User: The target is a Rieske (2Fe-2S) protein from an unclassified Variovorax, possibly just one domain of it: MNSLRWISLPGFAPPQAGTRRFLRVEDRSLLVFCIDDVMHAIEDGCPHAGASFFGASLEGCVVKCPAHGLRFDLRTGCMVGGPGLKLKKLPIVFVDGTWRVAFDESPA

The starting design is a 73-residue minibinder: SPYSYEDNAEFAYRFAKENGASESTYDMVKMYSEKYIKEKKKQGASDEEIEKLKRKYNGYLKEIKEELKKQNQ

Backbone model:
């Protein structure tokens, strides 16, 4: 059973290829990246120390945390070369003319 | 954590100054400064300290908004 809660993003314009956009959705900080026409959404903040990824360097699908240089693959959320740390990836889709993002509401 | 809501708000403001204002940088300053102020209230900051923070970040937001208006002219 899927415990995702979908939120519509009326008026959201996806960022241009190779760019990113910050969104406030409810009380959450989101970043949406456009890479090869694929949208990748994360909750903003490096899982190590909370630094924003808005200005982080991006090589392919790998974003580098500006604070300590930890690298994360936007496709999976996983840290490159290390165990345990993971981006808070959010599903994002275009359905019926509207972008939507999902929050995971699985039990703690 | 070496990075806080204050740090992210300050980063967004500097980014806007150095790279140009955007809706993203405006929204980041607004959101992270609000979270920081809420955190300071929970920690027992005085009304005077809270008002000083509000004035500071309202100033940042005003600067970013004015730059956005110039870009749209």
């Amino acid at each position: 059973m899927n415990s995702l809660r979908w939120i519509s993003l009326p008026g959201f314009a996806p960022p241009q290829a190779g760019t990113r956009r910050f969104l406030r959705v409810e009380d959450r900080s989101l970043l949406v990246f456009c890479i090869d026409d694929v949208m990748h959404a994360i909750e903003d903040g490096c899982p190590h120390a909370g630094a924003s990824f808005f200005g982080a360097s991006l090589e392919g699908c790998v974003v580098k945390c500006p604070a300590h240089g930890l690298r994360f693959d936007l496709r999976t959320g996983c840290m490159v070369g290390g165990p345990g740390l993971k981006l808070k990836k959010l599903p994002i889709v275009f359905v019926d003319g509207t972008w939507r993002v999902a929050f995971d509401e699985s039990p703690a | 954590s070496p990075y806080s809501y204050e740090d992210n708000a300050e980063f967004a403001y500097r980014f806007a100054k150095e790279n140009g204002a955007s809706e993203s940088t405006y929204d980041m300053v607004k959101m992270y400064s609000e979270k920081y102020i809420k955190e300071k209230k929970k920690q027992g900051a005085s009304d005077e300290e809270i008002e000083k923070l509000k004035r500071k970040y309202n100033g940042y937001l005003k600067e970013i908004k004015e730059e956005l208006k110039k870009q749209n002219q």

Where do they meet?

Expert: The site spans target strand residues R21, F22, R24, R28 and S29, and loop residues D27, D44, A49 to S52, F54, G55 and A67. The binder's second helix lies against the strands, while its first helix and N-terminal loop meet the target's loops. All structures and outcomes here are model predictions, so experiments could show something different.

User: Take the starting design as the baseline. I claim the Y3F mutant is a better binder. Agree or disagree?

Expert: Agree, it is predicted to bind better, and it becomes the baseline. In the binder's N-terminal loop, either ring rests against target G50, A51 and A67, while the backbone hydrogen-bonds to that of target A49. The contacts don't explain the gain, though this small, nonpolar patch may suit a ring without a hydroxyl.

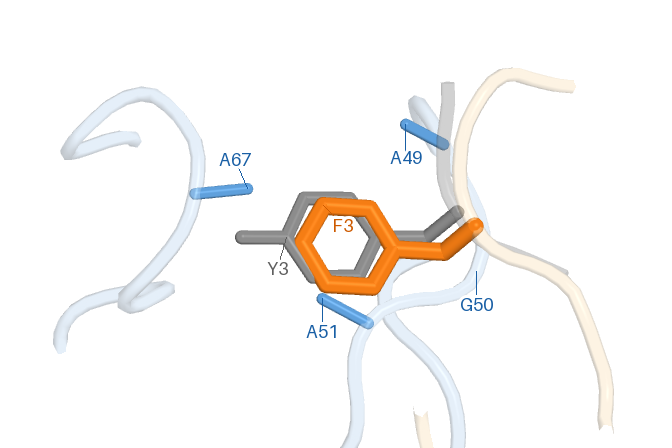
Y3F beside target A49, G50, A51 and A67, with the old side chain gray, the new one orange and target residues blue. Dashes in these pictures mark polar contacts in a single prediction; a bond that most other predictions lack is treated as absent in the text.

User: Which direction does binding move with Y32T?

Expert: Sharply downward in the prediction. Y32, on the binder's second helix, touches target F22 and hydrogen-bonds to target D44. With threonine, the binder has no reliable placement. Threonine also has a hydroxyl, but is probably too short to reach D44.

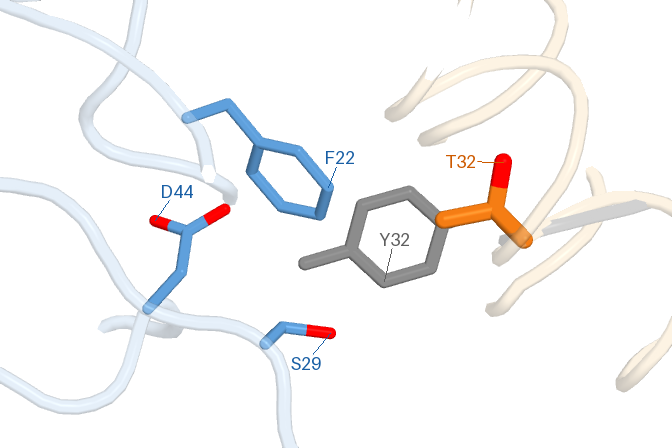
Y32T laid onto the earlier design's pose, with target F22, S29 and D44.

User: Suppose I say S24V would impair recognition of the target. True?

Expert: True, predicted recognition suffers badly. S24, on the binder's second helix, hydrogen-bonds to the backbone of target F22 and nestles against F22 and F54. The mutant has no trustworthy bound structure, plausibly because valine's side chain cannot form that bond.

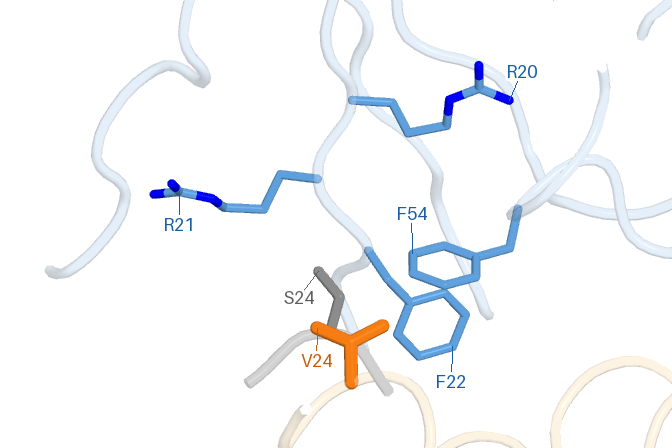
S24V with target R20, R21, F22 and F54.

User: Would K35Y make a stronger or a weaker candidate?

Expert: A much weaker one, the prediction suggests. K35, further along that helix, forms a salt bridge with target D27 and a hydrogen bond to its backbone. With tyrosine, how the binder docks becomes uncertain. Losing the positive charge opposite that aspartate is a likely cause.

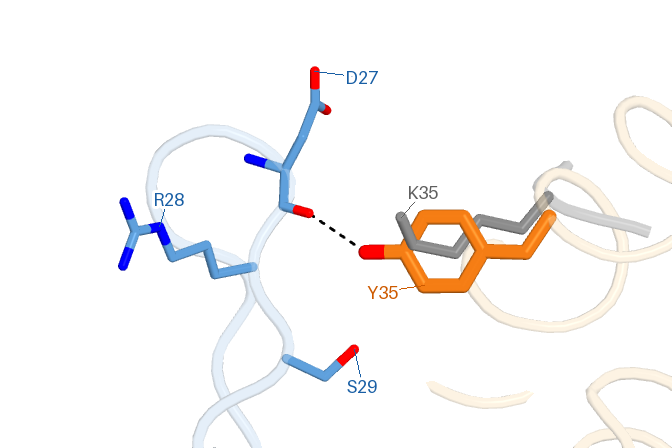
K35Y with target D27, R28 and S29.

User: Would Y57F hurt the binder's grip?

Expert: No, it is expected to improve it, so the baseline is now Y3F+Y57F. Position 57 is on the binder's third helix, and neither ring makes lasting contact with the target. Any benefit is presumably indirect, perhaps through the binder's own packing.

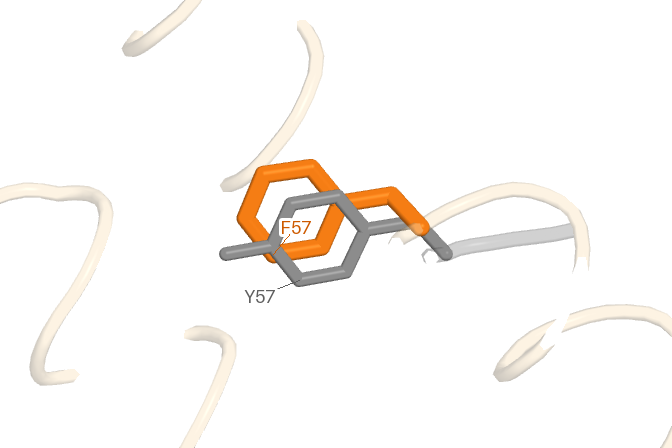
Y57F, with no target residue close enough to be drawn.

User: Does M31F confer improved recognition?

Expert: Yes, predicted recognition improves greatly, and the baseline becomes Y3F+M31F+Y57F. From the binder's second helix, methionine lies against target F22, R24, D27, R28 and S29, and phenylalanine keeps the same neighbors. A broad, rigid ring probably covers this surface better than a flexible chain, with target F22 offering an aromatic partner.

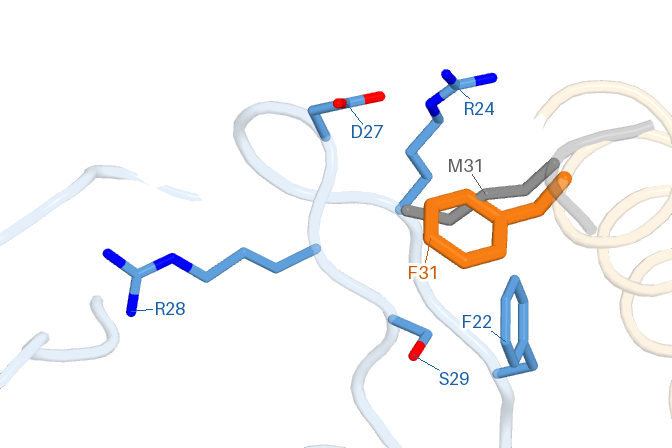
M31F with target F22, R24, D27, R28 and S29.

User: My claim is that the S24E mutant beats this baseline. Do you agree?

Expert: I disagree; it is modelled to bind worse. Like serine, glutamate hydrogen-bonds to the backbone of target F22 and touches F22 and F54, and it also reaches target R21. However, binder T25 loses contact with F54, and binder Y32 with F22. The longer side chain may nudge the helix out of position.

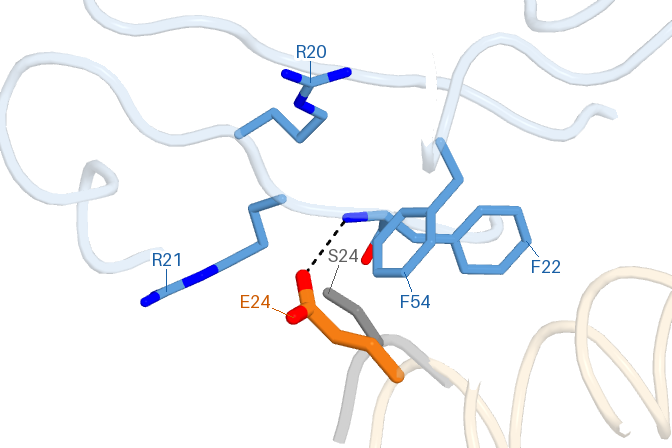
S24E with target R20, R21, F22 and F54.

User: Which way does K30E move binding?

Expert: Nowhere; predicted binding stays about flat, and the baseline keeps lysine. Although position 30 is on the binder's second helix, neither residue engages the target consistently, which probably explains why reversing the charge matters so little.

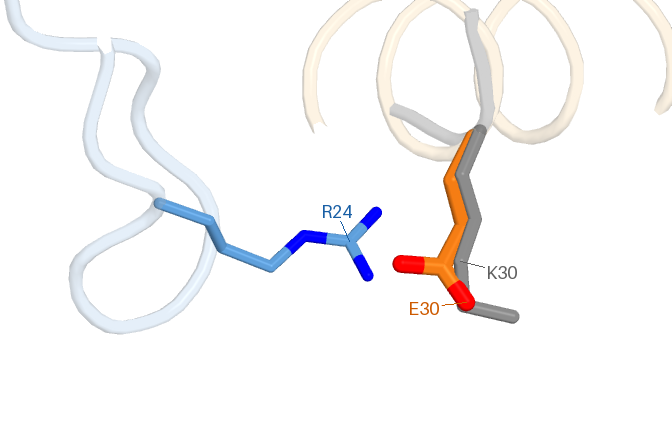
K30E with target R24.

User: Is it true that N8I would impair recognition?

Expert: Not true; computed recognition stays about steady, and the swap is not kept. N8, on the binder's first helix, hydrogen-bonds to the backbone of target G50 and S52 and rests against S52. Isoleucine only grazes both, so those bonds appear dispensable, or their loss is offset in a way the contacts don't show.

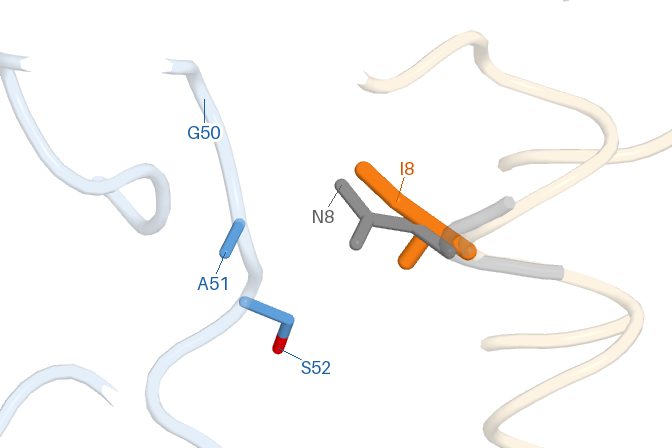
N8I with target G50, A51 and S52.

User: Is the Y32W mutant a stronger or a weaker candidate?

Expert: Far weaker, by prediction. In this baseline, binder Y32 touches target F22 and hydrogen-bonds to target S29 and D44. Tryptophan retains only a contact with S29. Its larger ring apparently cannot fit as tyrosine does or put a donor where the hydroxyl sits.

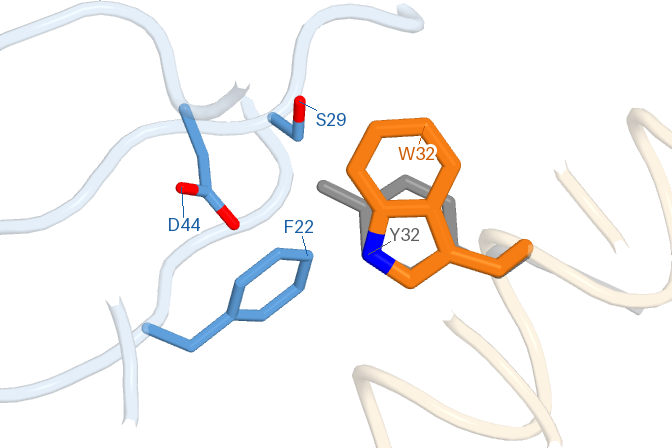
Y32W with target F22, S29 and D44.

User: Would P2R loosen the binder's hold?

Expert: No, binding is predicted to hold steady, so proline stays. At the binder's N-terminus, proline just brushes target A49. Arginine makes fuller contact there but finds no salt bridge, and the extra contact seems to count for little.

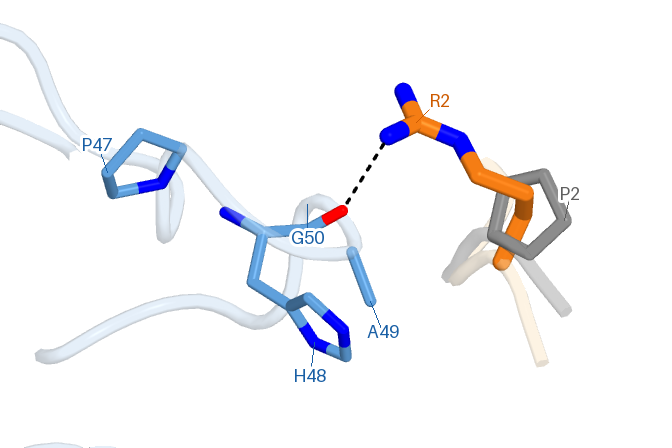
P2R with target P47, H48, A49 and G50.

User: Does M28Y improve recognition?

Expert: No, modelled recognition worsens greatly. M28, on the binder's second helix, sits against the rings of target F22 and F54. With tyrosine, no dependable complex emerges. A bulky, stiff ring with a polar tip likely fits poorly where flexible, nonpolar methionine can settle.

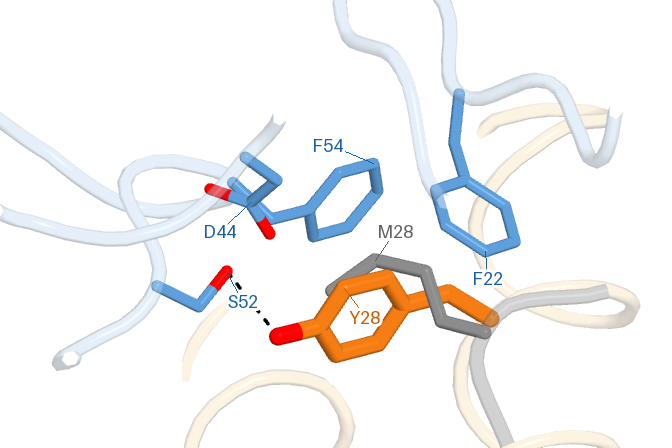
M28Y with target F22, D44, S52 and F54.

User: I propose that F15W makes a better binder. Agree?

Expert: Disagree; it is predicted to be about equal, and the baseline stands. On the binder's first helix, both rings lie against target F54 and G55. There seems to be room for tryptophan, but it gains no new partner.

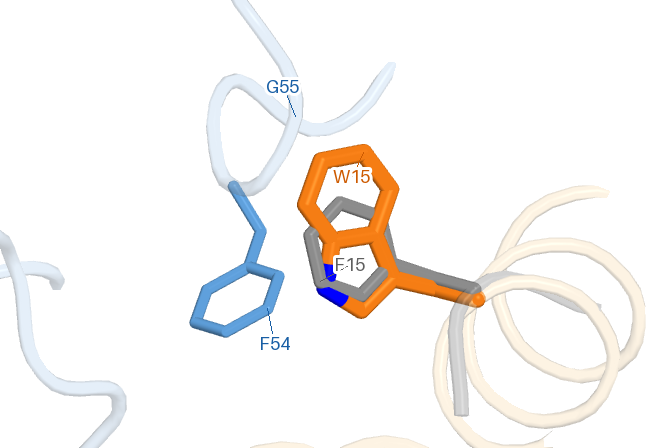
F15W with target F54 and G55.

User: Where does binding go with Y32F?

Expert: Downward, according to the prediction. The binder's phenylalanine touches target F22 and S29 but lacks tyrosine's hydrogen bonds to S29 and D44. Only the hydroxyl differs, so those bonds probably matter. The loss is smaller than with threonine or tryptophan, suggesting that the ring's shape contributes too.

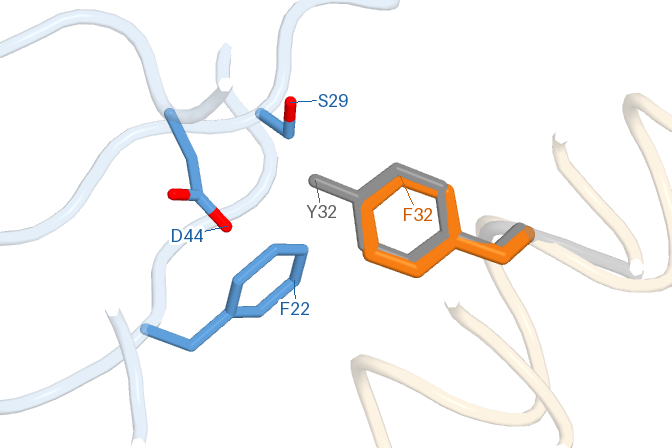
Y32F with target F22, S29 and D44.

User: N8W would impair recognition: true or not?

Expert: True, a large predicted loss. Tryptophan spreads across target D44, G45, G50, A51 and S52. It keeps a hydrogen bond to the G50 backbone but loses asparagine's bond to S52, and binder F3 loses its backbone bond with target A49. Since isoleucine is tolerated here, the likelier problem is bulk disturbing the binder's neighboring loop.

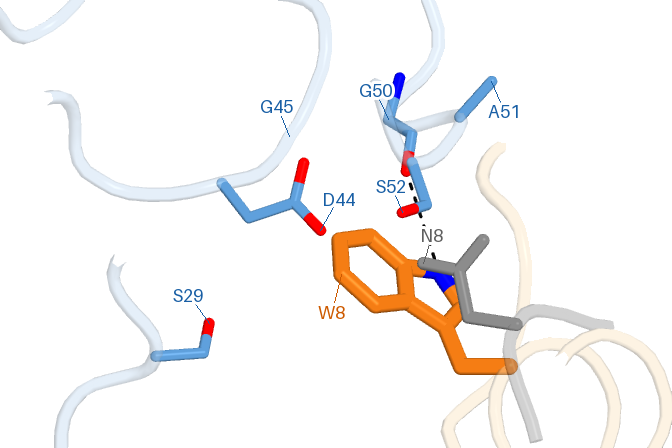
N8W with target S29, D44, G45, G50, A51 and S52.

User: Would M28Q give a stronger candidate or a weaker one?

Expert: It is expected to be much weaker. Glutamine keeps methionine's contacts with target F22 and F54 and adds a hydrogen bond to target S52, yet binder F11 loses touch with F54, and binder Y32 with F22. A polar amide probably suits this aromatic patch poorly, even at roughly methionine's size.

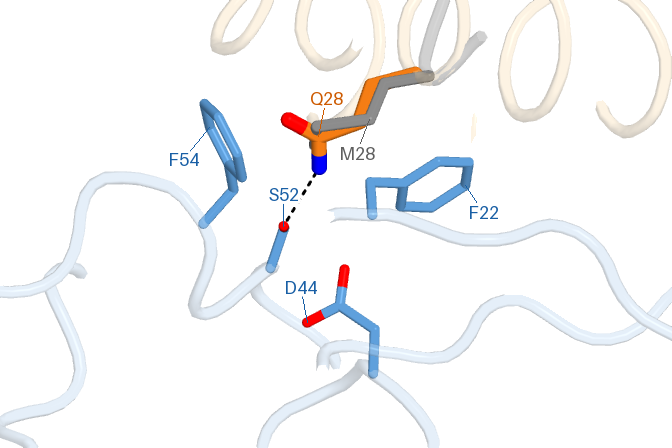
M28Q with target F22, D44, S52 and F54.

User: Would F11Y hurt the grip on the target?

Expert: No, predicted binding holds about level, and phenylalanine stays. F11, on the binder's first helix, leans on target F54 and G55. Tyrosine still touches G55 and hydrogen-bonds to its backbone, but gives up F54. The gain and loss may cancel.

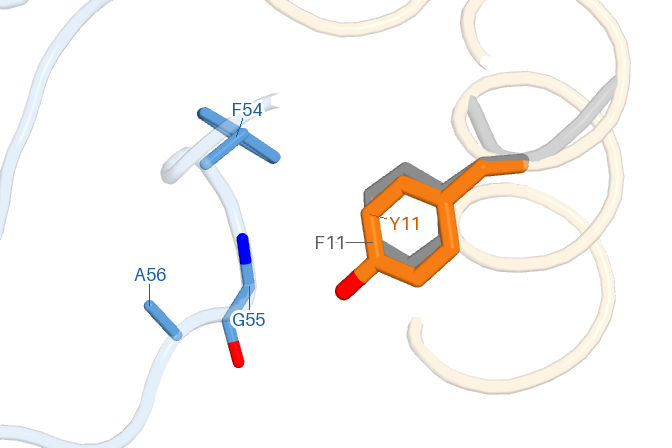
F11Y with target F54, G55 and A56.

User: Does F3H bring better recognition?

Expert: No; computed recognition is essentially unaffected, so F3 remains. The binder's phenylalanine contacts target A49, G50, A51 and A67 and has the backbone bond to A49. Histidine only skims A49, A51 and A67 and lacks that bond. The contacts don't explain why this costs so little.

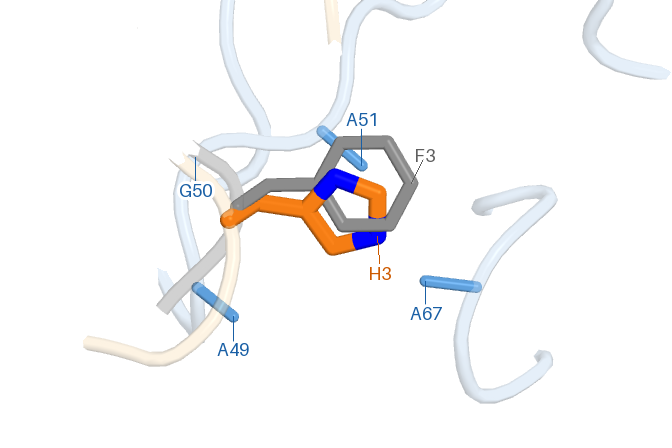
F3H with target A49, G50, A51 and A67.

User: Which design comes out best overall?

Expert: Y3F+M31F+Y57F, which has a confidently modelled interface and is predicted to bind far better than the start: SPFSYEDNAEFAYRFAKENGASESTYDMVKFYSEKYIKEKKKQGASDEEIEKLKRKFNGYLKEIKEELKKQNQ

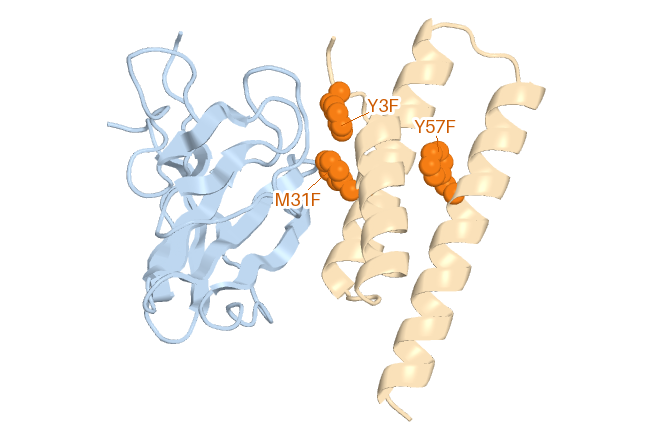
The whole final complex, with the target pale blue, the binder pale orange and side chains that differ from the start as orange spheres.

User: What does this target want from a binder?

Expert: The predictions favor a second helix fitted closely to target F22, F54 and their neighbors. On the binder, that means a small hydrogen-bonding serine at 24, flexible nonpolar methionine at 28, and phenylalanine at 31, which gives the largest gain. It also means tyrosine at 32, bonding to target S29 and D44, and lysine at 35, paired with target D27.

Phenylalanine is favored over tyrosine at binder position 3 and, away from the interface, at 57. Histidine does about as well at 3, and positions 2, 11, 15 and 30 each tolerate the swap tried.

The predictions argue against valine or glutamate at 24, a bulky or polar replacement at 28, and giving up Y32 or K35. Position 8 accepts isoleucine but not tryptophan. They also discourage adding a contact or hydrogen bond at the cost of the packing and bonds already nearby.